Edits to a nanobody against a Caldilineaceae cold-shock protein

A tryptophan, set on a strand among other aromatic and basic side chains, marks the site studied on this cold-shock protein from unclassified Caldilineaceae. All structures and binding effects here came from computation, and none was measured.

Target: MGCGFLLPAAKRERGLVKWYSPSRKYGFISRSSGPDLFAHRSRFDGVGRLRTGDLVDFVIEETEKGAAAVDVRLLSRLLKDGSRDYLSEG

Starting nanobody: QVQLQESGGGLEQPGGSLRLSCATSGVIYEIVLEGWYRQAPGKQRELVATFYDDGSTEYADFVEGRFTISRDNAKNTVYLQMNGLRPEDTAVYYCHALELDPGILTPKDYWGQGTQVTVSS

The two are predicted to dock like this:
């Protein structure tokens, strides 16, 4: 009998966005263990793009190119664009 | 193989300016992101600026509008214009690029050897 018949469907992992290409609409997420994971904008949940250093969570899915992050959600923006909070330069 | 060559570092006075250059050669596939990092003695390497492949840019909070990243596509060169230099900007500055090989899941990072920027106090 195979495994996995009543196990939780998928576990979510966390990672930091290594980079993201707005023009190509994908990027890669670094993990504490294992290889960097491919992430495409079509699989993001609640955000339109990622930025370097974003903290995200996701589910890992196997694809023909290997493992990928799917259902990607932004948890926090490490480099908050809060530099705008300091400046009203015009 | 991608090679990155930085230049333009040096010694400046507070409030001064420098322009760093990073010439890229040996690209086989496609560069999907470029940027500048810096590392001061006893500190971790930190992101300074990113140039995205749609032309958008992003800066670390400490830049506070003083630096500008740009690209000359004809020369395959990325610049970091650094104005309003402060002693805290003293560091080795590294150019960074990511090359995407469509046959590999993880793009490959390339780093320059670094260029020293020193701002006297």
């Amino acid at each position: 009998m195979g495994c996995g018949f009543l196990l939780p469907a998928a576990k979510r992992e966390r990672g930091l966005v290594k980079w993201y290409s707005p023009s190509r609409k994908y990027g890669f997420i670094s993990r504490s263990s294992g290889p960097d994971l491919f992430a495409h904008r079509s699989r993001f949940d609640g955000v339109g793009r990622l930025r370097t250093g974003d903290l995200v969570d996701f589910v890992i899915e196997e694809t023909e190119k290997g493992a990928a992050a799917v259902d990607v959600r932004l948890l926090s923006r490490l480099l908050k664009d809060g530099s705008r909070d300091y400046l009203s330069e015009g | 193989q991608v090679q990155l060559q930085e230049s333009g570092g040096g010694l400046e006075q507070p409030g001064g300016s420098l322009r760093l250059s990073c010439a890229t050669s040996g690209v086989i596939y496609e560069i999907v992101l470029e940027g500048w990092y810096r590392q001061a003695p006893g500190k971790q390497r930190e992101l300074v600026a990113t140039f995205y492949d749609d032309g958008s840019t992003e800066y670390a909070d400490f830049v506070e509008g003083r630096f500008t990243i740009s690209r000359d596509n004809a020369k395959n060169t990325v610049y970091l214009q650094m104005n309003g230099l402060r002693p805290e900007d003293t560091a080795v500055y590294y150019c960074h690029a990511l090359e995407l090989d469509p046959g590999i899941l993880t793009p490959k990072d390339y780093w320059g050897q670094g260029t020293q920027v020193t701002v006297s106090s």

Numbering is sequential along each chain, with no antibody scheme. Initially, binder V32, L33, L98 and P107 lay against the tryptophan, target W19, while binder E30 and D109 formed salt bridges with target R24 and K18, respectively. Each mutant was compared with the parent, the best design up to that point.

E30Q underperformed in silico. Binder E30, in CDR1, had packed against target R24 and paired with its charge, whereas the mutant could not be placed reliably. Glutamine has a similar shape but is neutral, so the charge probably mattered.

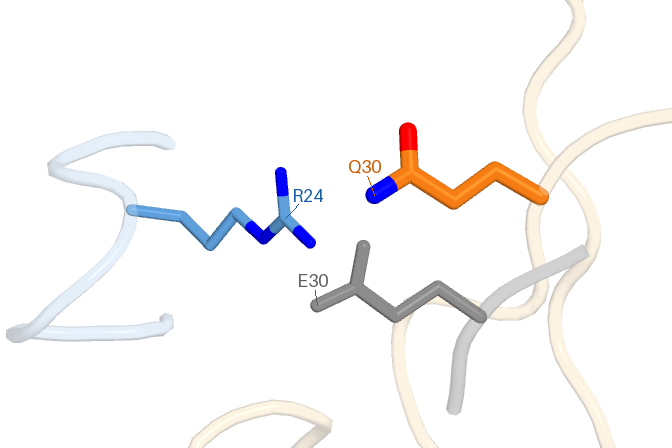
E30Q beside target R24, with the old side chain gray, the new one orange and target residues blue. Each close-up shows one of several predicted models, with close polar atoms joined by dashes; the text counts only contacts that most of the models share.

Y52T/P107A was predicted to improve binding and became the parent. In CDR2, the threonine gave up the tyrosine's contacts with target P22 and the backbone of target T52. In CDR3, the alanine kept target F28 but left W19. The nanobody shifted, bringing binder L100 onto target W19. The smaller side chains may have allowed a better seating, though neither was tested alone.

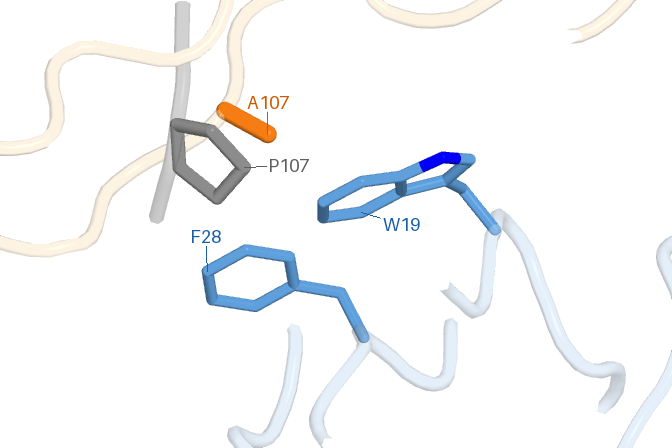
P107A with target W19 and F28.

With E30R/L33W, predicted affinity fell. The CDR1 tryptophan traded leucine's contact with target W19 for packing and a hydrogen bond at target T52. Binder R30 put a positive charge near target R24, where a salt bridge had been. Repulsion was a plausible cause, but the edits were not separated.

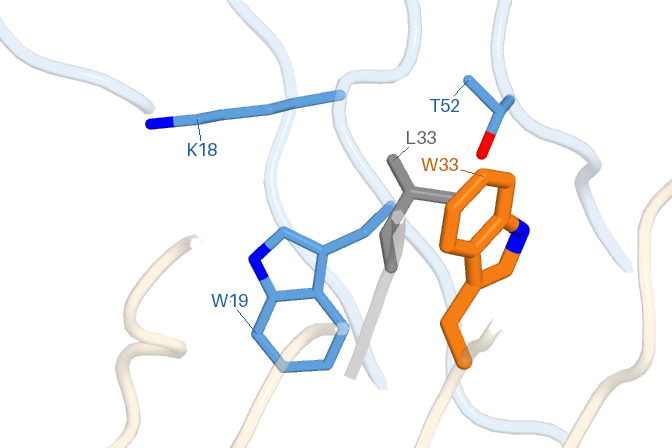
L33W with target K18, W19 and T52.

L98I made the modelled interaction much stronger and was carried forward. This CDR3 residue stayed on target W19 and let go of K18, while binder D53 exchanged its salt bridge to target R24 for hydrogen bonds with S21 and the S23 backbone. Isoleucine branches nearer the backbone and may have fitted the indole better, although the contacts did not account for so large a gain.

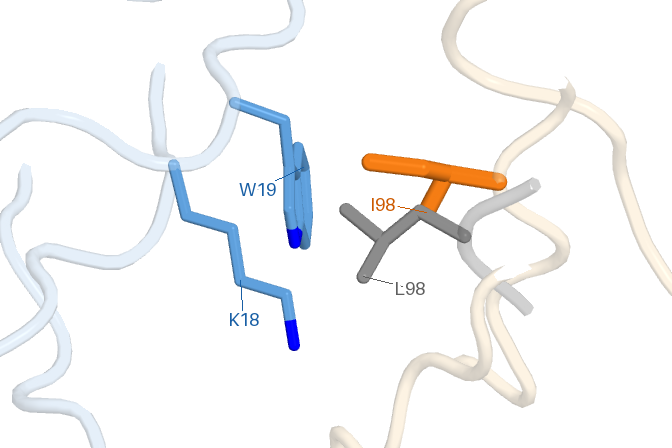
L98I with target K18 and W19.

E30D/V32A/L100V underperformed by a wide margin in silico. Binder D30 retained the salt bridge to target R24 but no longer packed against it. Binder A32 and V100 both remained on target W19, losing S21 and Y26, respectively. All three side chains were shorter, which may have loosened the fit in this combination.

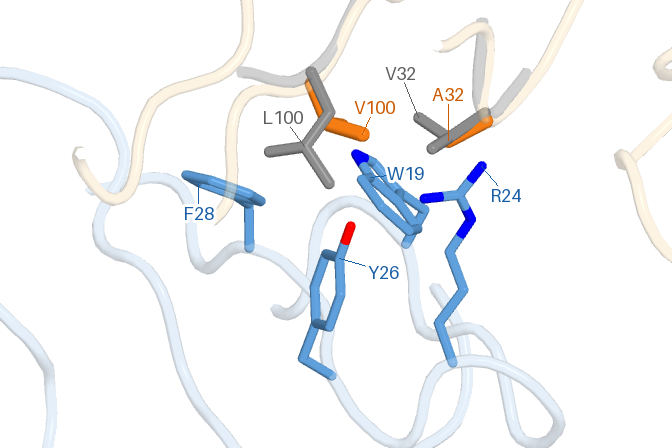
L100V and V32A, with the old binder laid onto the new pose, near target W19, R24, Y26 and F28.

For T52Y/I98L/I104V, predicted affinity fell sharply. The restored tyrosine only grazed target Y20, where threonine had rested on P22, and the CDR3 valine scarcely reached target K65. Binder residue 98 stayed on target W19 as the pose moved. Undoing the favorable L98I edit was a likely contributor, though its share was unknown.

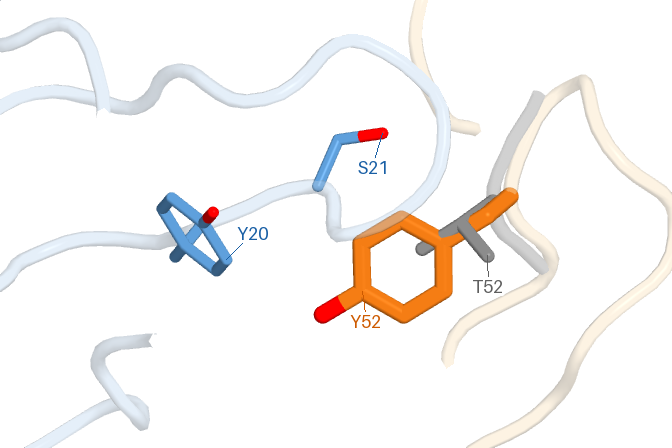
T52Y, with the old binder laid onto the new pose, near target Y20 and S21.

E30R/D54F/D109G was predicted to impair binding severely. The edits removed acids in CDR1, CDR2 and CDR3 that had paired with target R24, R49 and K18, respectively, and no dependable pose emerged. Lost charge complementarity with this basic surface was the simplest reading.

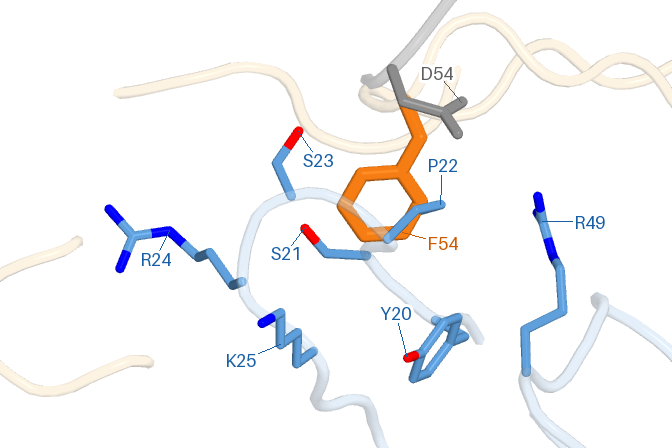
D54F, with the mutant laid onto the parent's pose, near target Y20 through K25 and R49.

E30D/L100V/A107N outperformed the parent in silico and replaced it. Where alanine had only packed on target W19, binder N107 hydrogen-bonded to target K18, W19 and D36 and lay against F28. In the shifted pose, binder V100 moved from target Y26 to F28 while keeping W19, and binder D30 and D53 both paired with target R24. E30D and L100V had also been in an underperforming mutant, which pointed to the asparagine, although that mutant had carried V32A too.

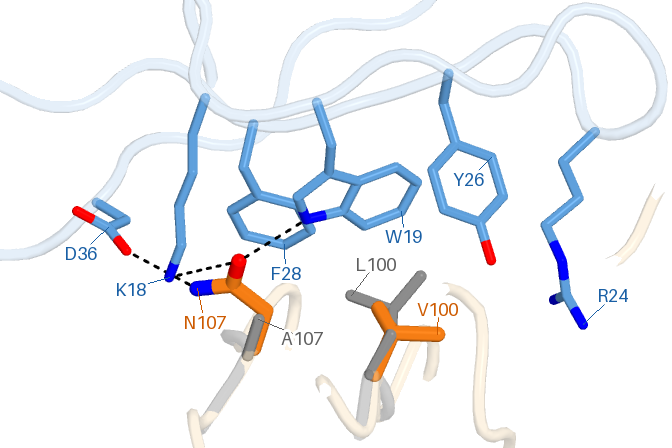
L100V and A107N, with the old binder laid onto the new pose, near target K18, W19, R24, Y26, F28 and D36.

N107S left the modelled interaction much weaker. Serine touched target W19 but made none of the asparagine's hydrogen bonds, and binder V100 came off target F28 as the pose changed. This single edit supported a role for the amide, which reaches farther than a hydroxyl and offers separate donor and acceptor groups.

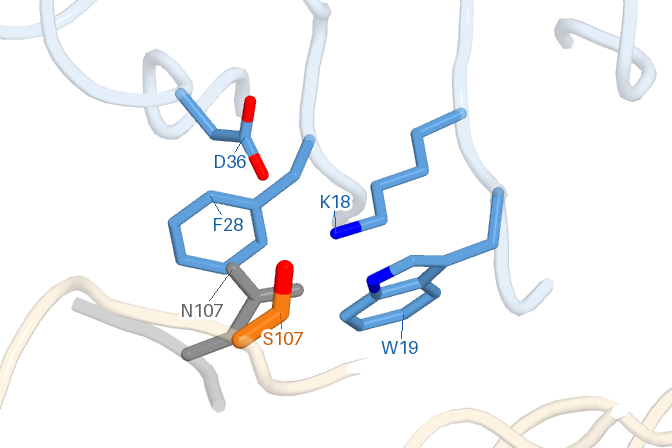
N107S with target K18, W19, F28 and D36.

Predicted affinity dropped steeply with G103R/T106S. These CDR3 positions had only brushed target K65 and F28, respectively, and neither replacement held a lasting contact. The pose shifted, and binder L105 lost target K65 and G66. An altered loop shape could explain such a cost at nearly unengaged positions.

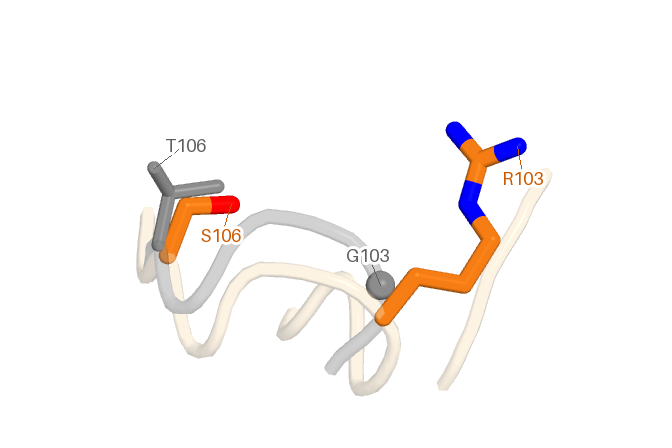
G103R and T106S, with the old binder laid onto the new pose and no target residue close enough to be drawn.

L33Y was predicted to impair binding. The CDR1 tyrosine packed against target W19, which leucine had hardly reached in this parent. The contacts therefore did not explain the decline, and added packing was no guarantee of improvement.

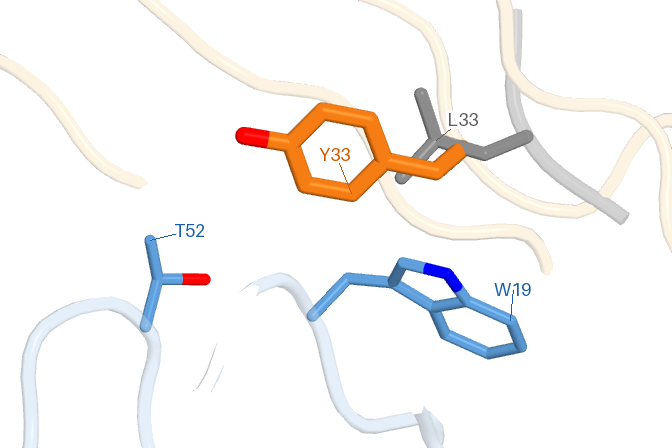
L33Y with target W19 and T52.

The modelled interaction got far weaker with L105H. Leucine, in CDR3, had covered target F38, K65 and G66. Histidine kept the first two, but the nanobody moved and binder V100 lost target F28. A flat, polar ring apparently suited this patch less well than leucine's aliphatic branch.

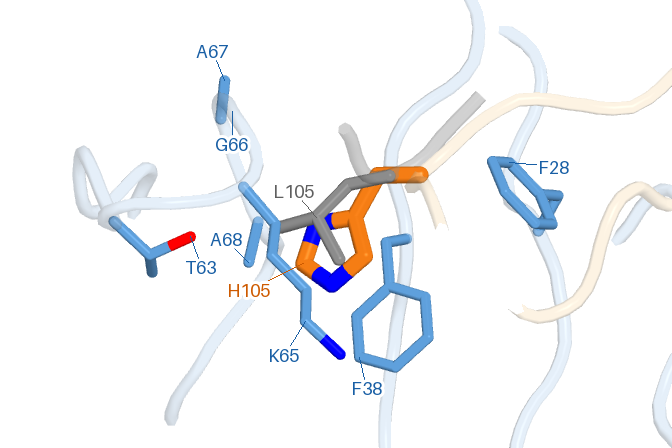
L105H with target F28, F38, T63 and K65 through A68.

G103W underperformed in silico. The tryptophan found no stable partner where glycine had skimmed target K65, and in the new pose binder V100 left target F28 while binder L105 left K65 and G66. The same losses had accompanied G103R/T106S, suggesting that the loop needed glycine's small size or backbone freedom.

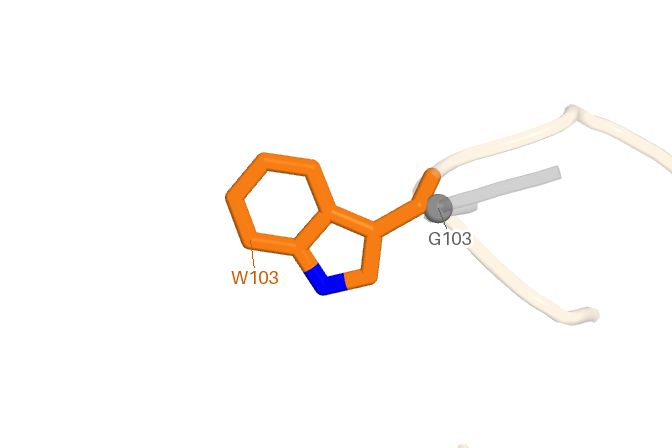
G103W, with the old binder laid onto the new pose and no target residue close enough to be drawn.

I104Y/N107V caused a large fall in predicted affinity. The tyrosine lost isoleucine's faint contact with target K65 and G66. Valine packed on target W19 and F28, but its side chain could not hydrogen-bond, and the pose shifted. This agreed with N107S, though the tyrosine may also have contributed.

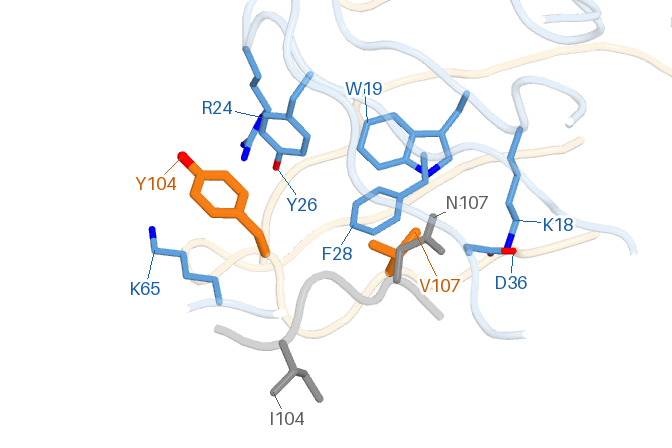
N107V and I104Y with target K18, W19, R24, Y26, F28, D36 and K65.

V32A/I104T left predicted affinity essentially unchanged, and the parent was retained. Alanine kept valine's contacts with target W19 and R24, and threonine, like isoleucine, stayed at the fringe of target K65 and G66. Both positions seemed tolerant of these smaller residues in this parent.

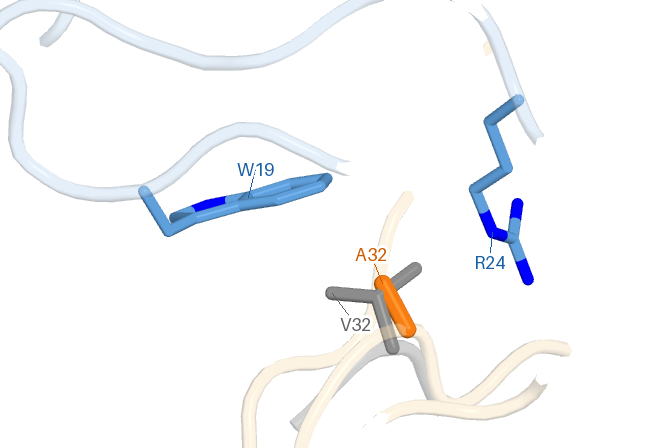
V32A with target W19 and R24.

With L105I/D109N, the modelled interaction got weaker. The isoleucine kept target F38 but moved from K65 and G66 to Y26 and F28 as the pose changed. Binder N109 escaped the nearby like charge of target D36, yet its salt bridge to K18 became simple packing. Either edit could have been responsible.

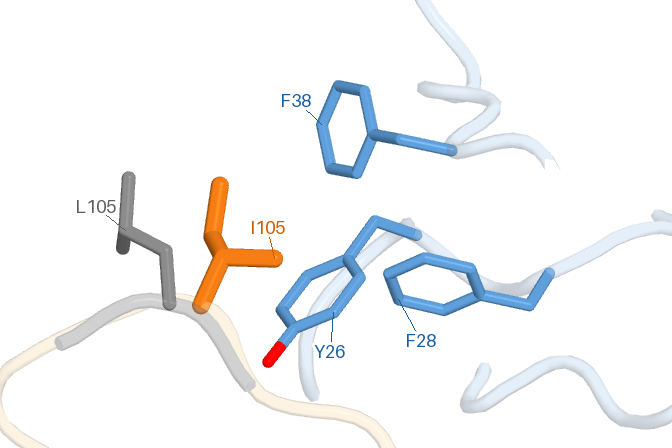
L105I, with the old binder laid onto the new pose, near target Y26, F28 and F38.

The best design overall was the parent established by E30D/L100V/A107N, differing from the start by E30D/Y52T/L98I/L100V/P107N. Its interface was modelled with confidence, and it far outperformed the starting nanobody in silico.

Final nanobody: QVQLQESGGGLEQPGGSLRLSCATSGVIYDIVLEGWYRQAPGKQRELVATFTDDGSTEYADFVEGRFTISRDNAKNTVYLQMNGLRPEDTAVYYCHAIEVDPGILTNKDYWGQGTQVTVSS

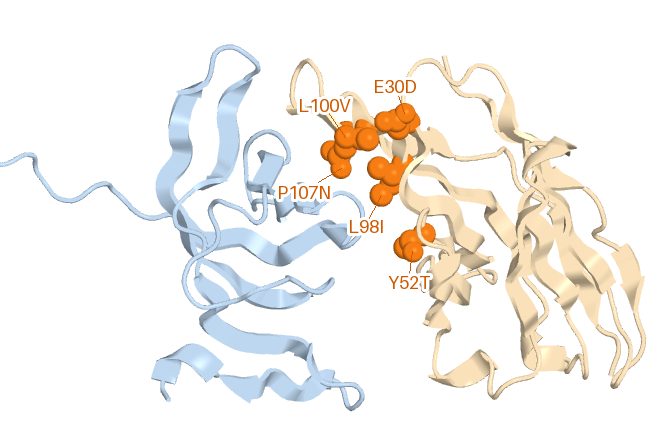
The final complex, with the target pale blue, the binder pale orange and side chains that differ from the start as orange spheres.

The predictions favored a binder that covered the target's aromatic residues with compact aliphatic side chains: I98 on target W19, V100 on W19 and F28, and L105 on F38, K65 and G66. They favored asparagine at binder position 107, hydrogen-bonding to target K18, W19 and D36. Acids suited the basic rim, with binder D30 and D53 facing target R24 and, less certainly, binder D109 facing K18. Positions 32 and 104 allowed some latitude. The changes to avoid, according to the same predictions, were a neutral or positive residue at binder position 30, aromatic bulk at 33, a large replacement for G103, histidine at 105 and loss of the amide at 107.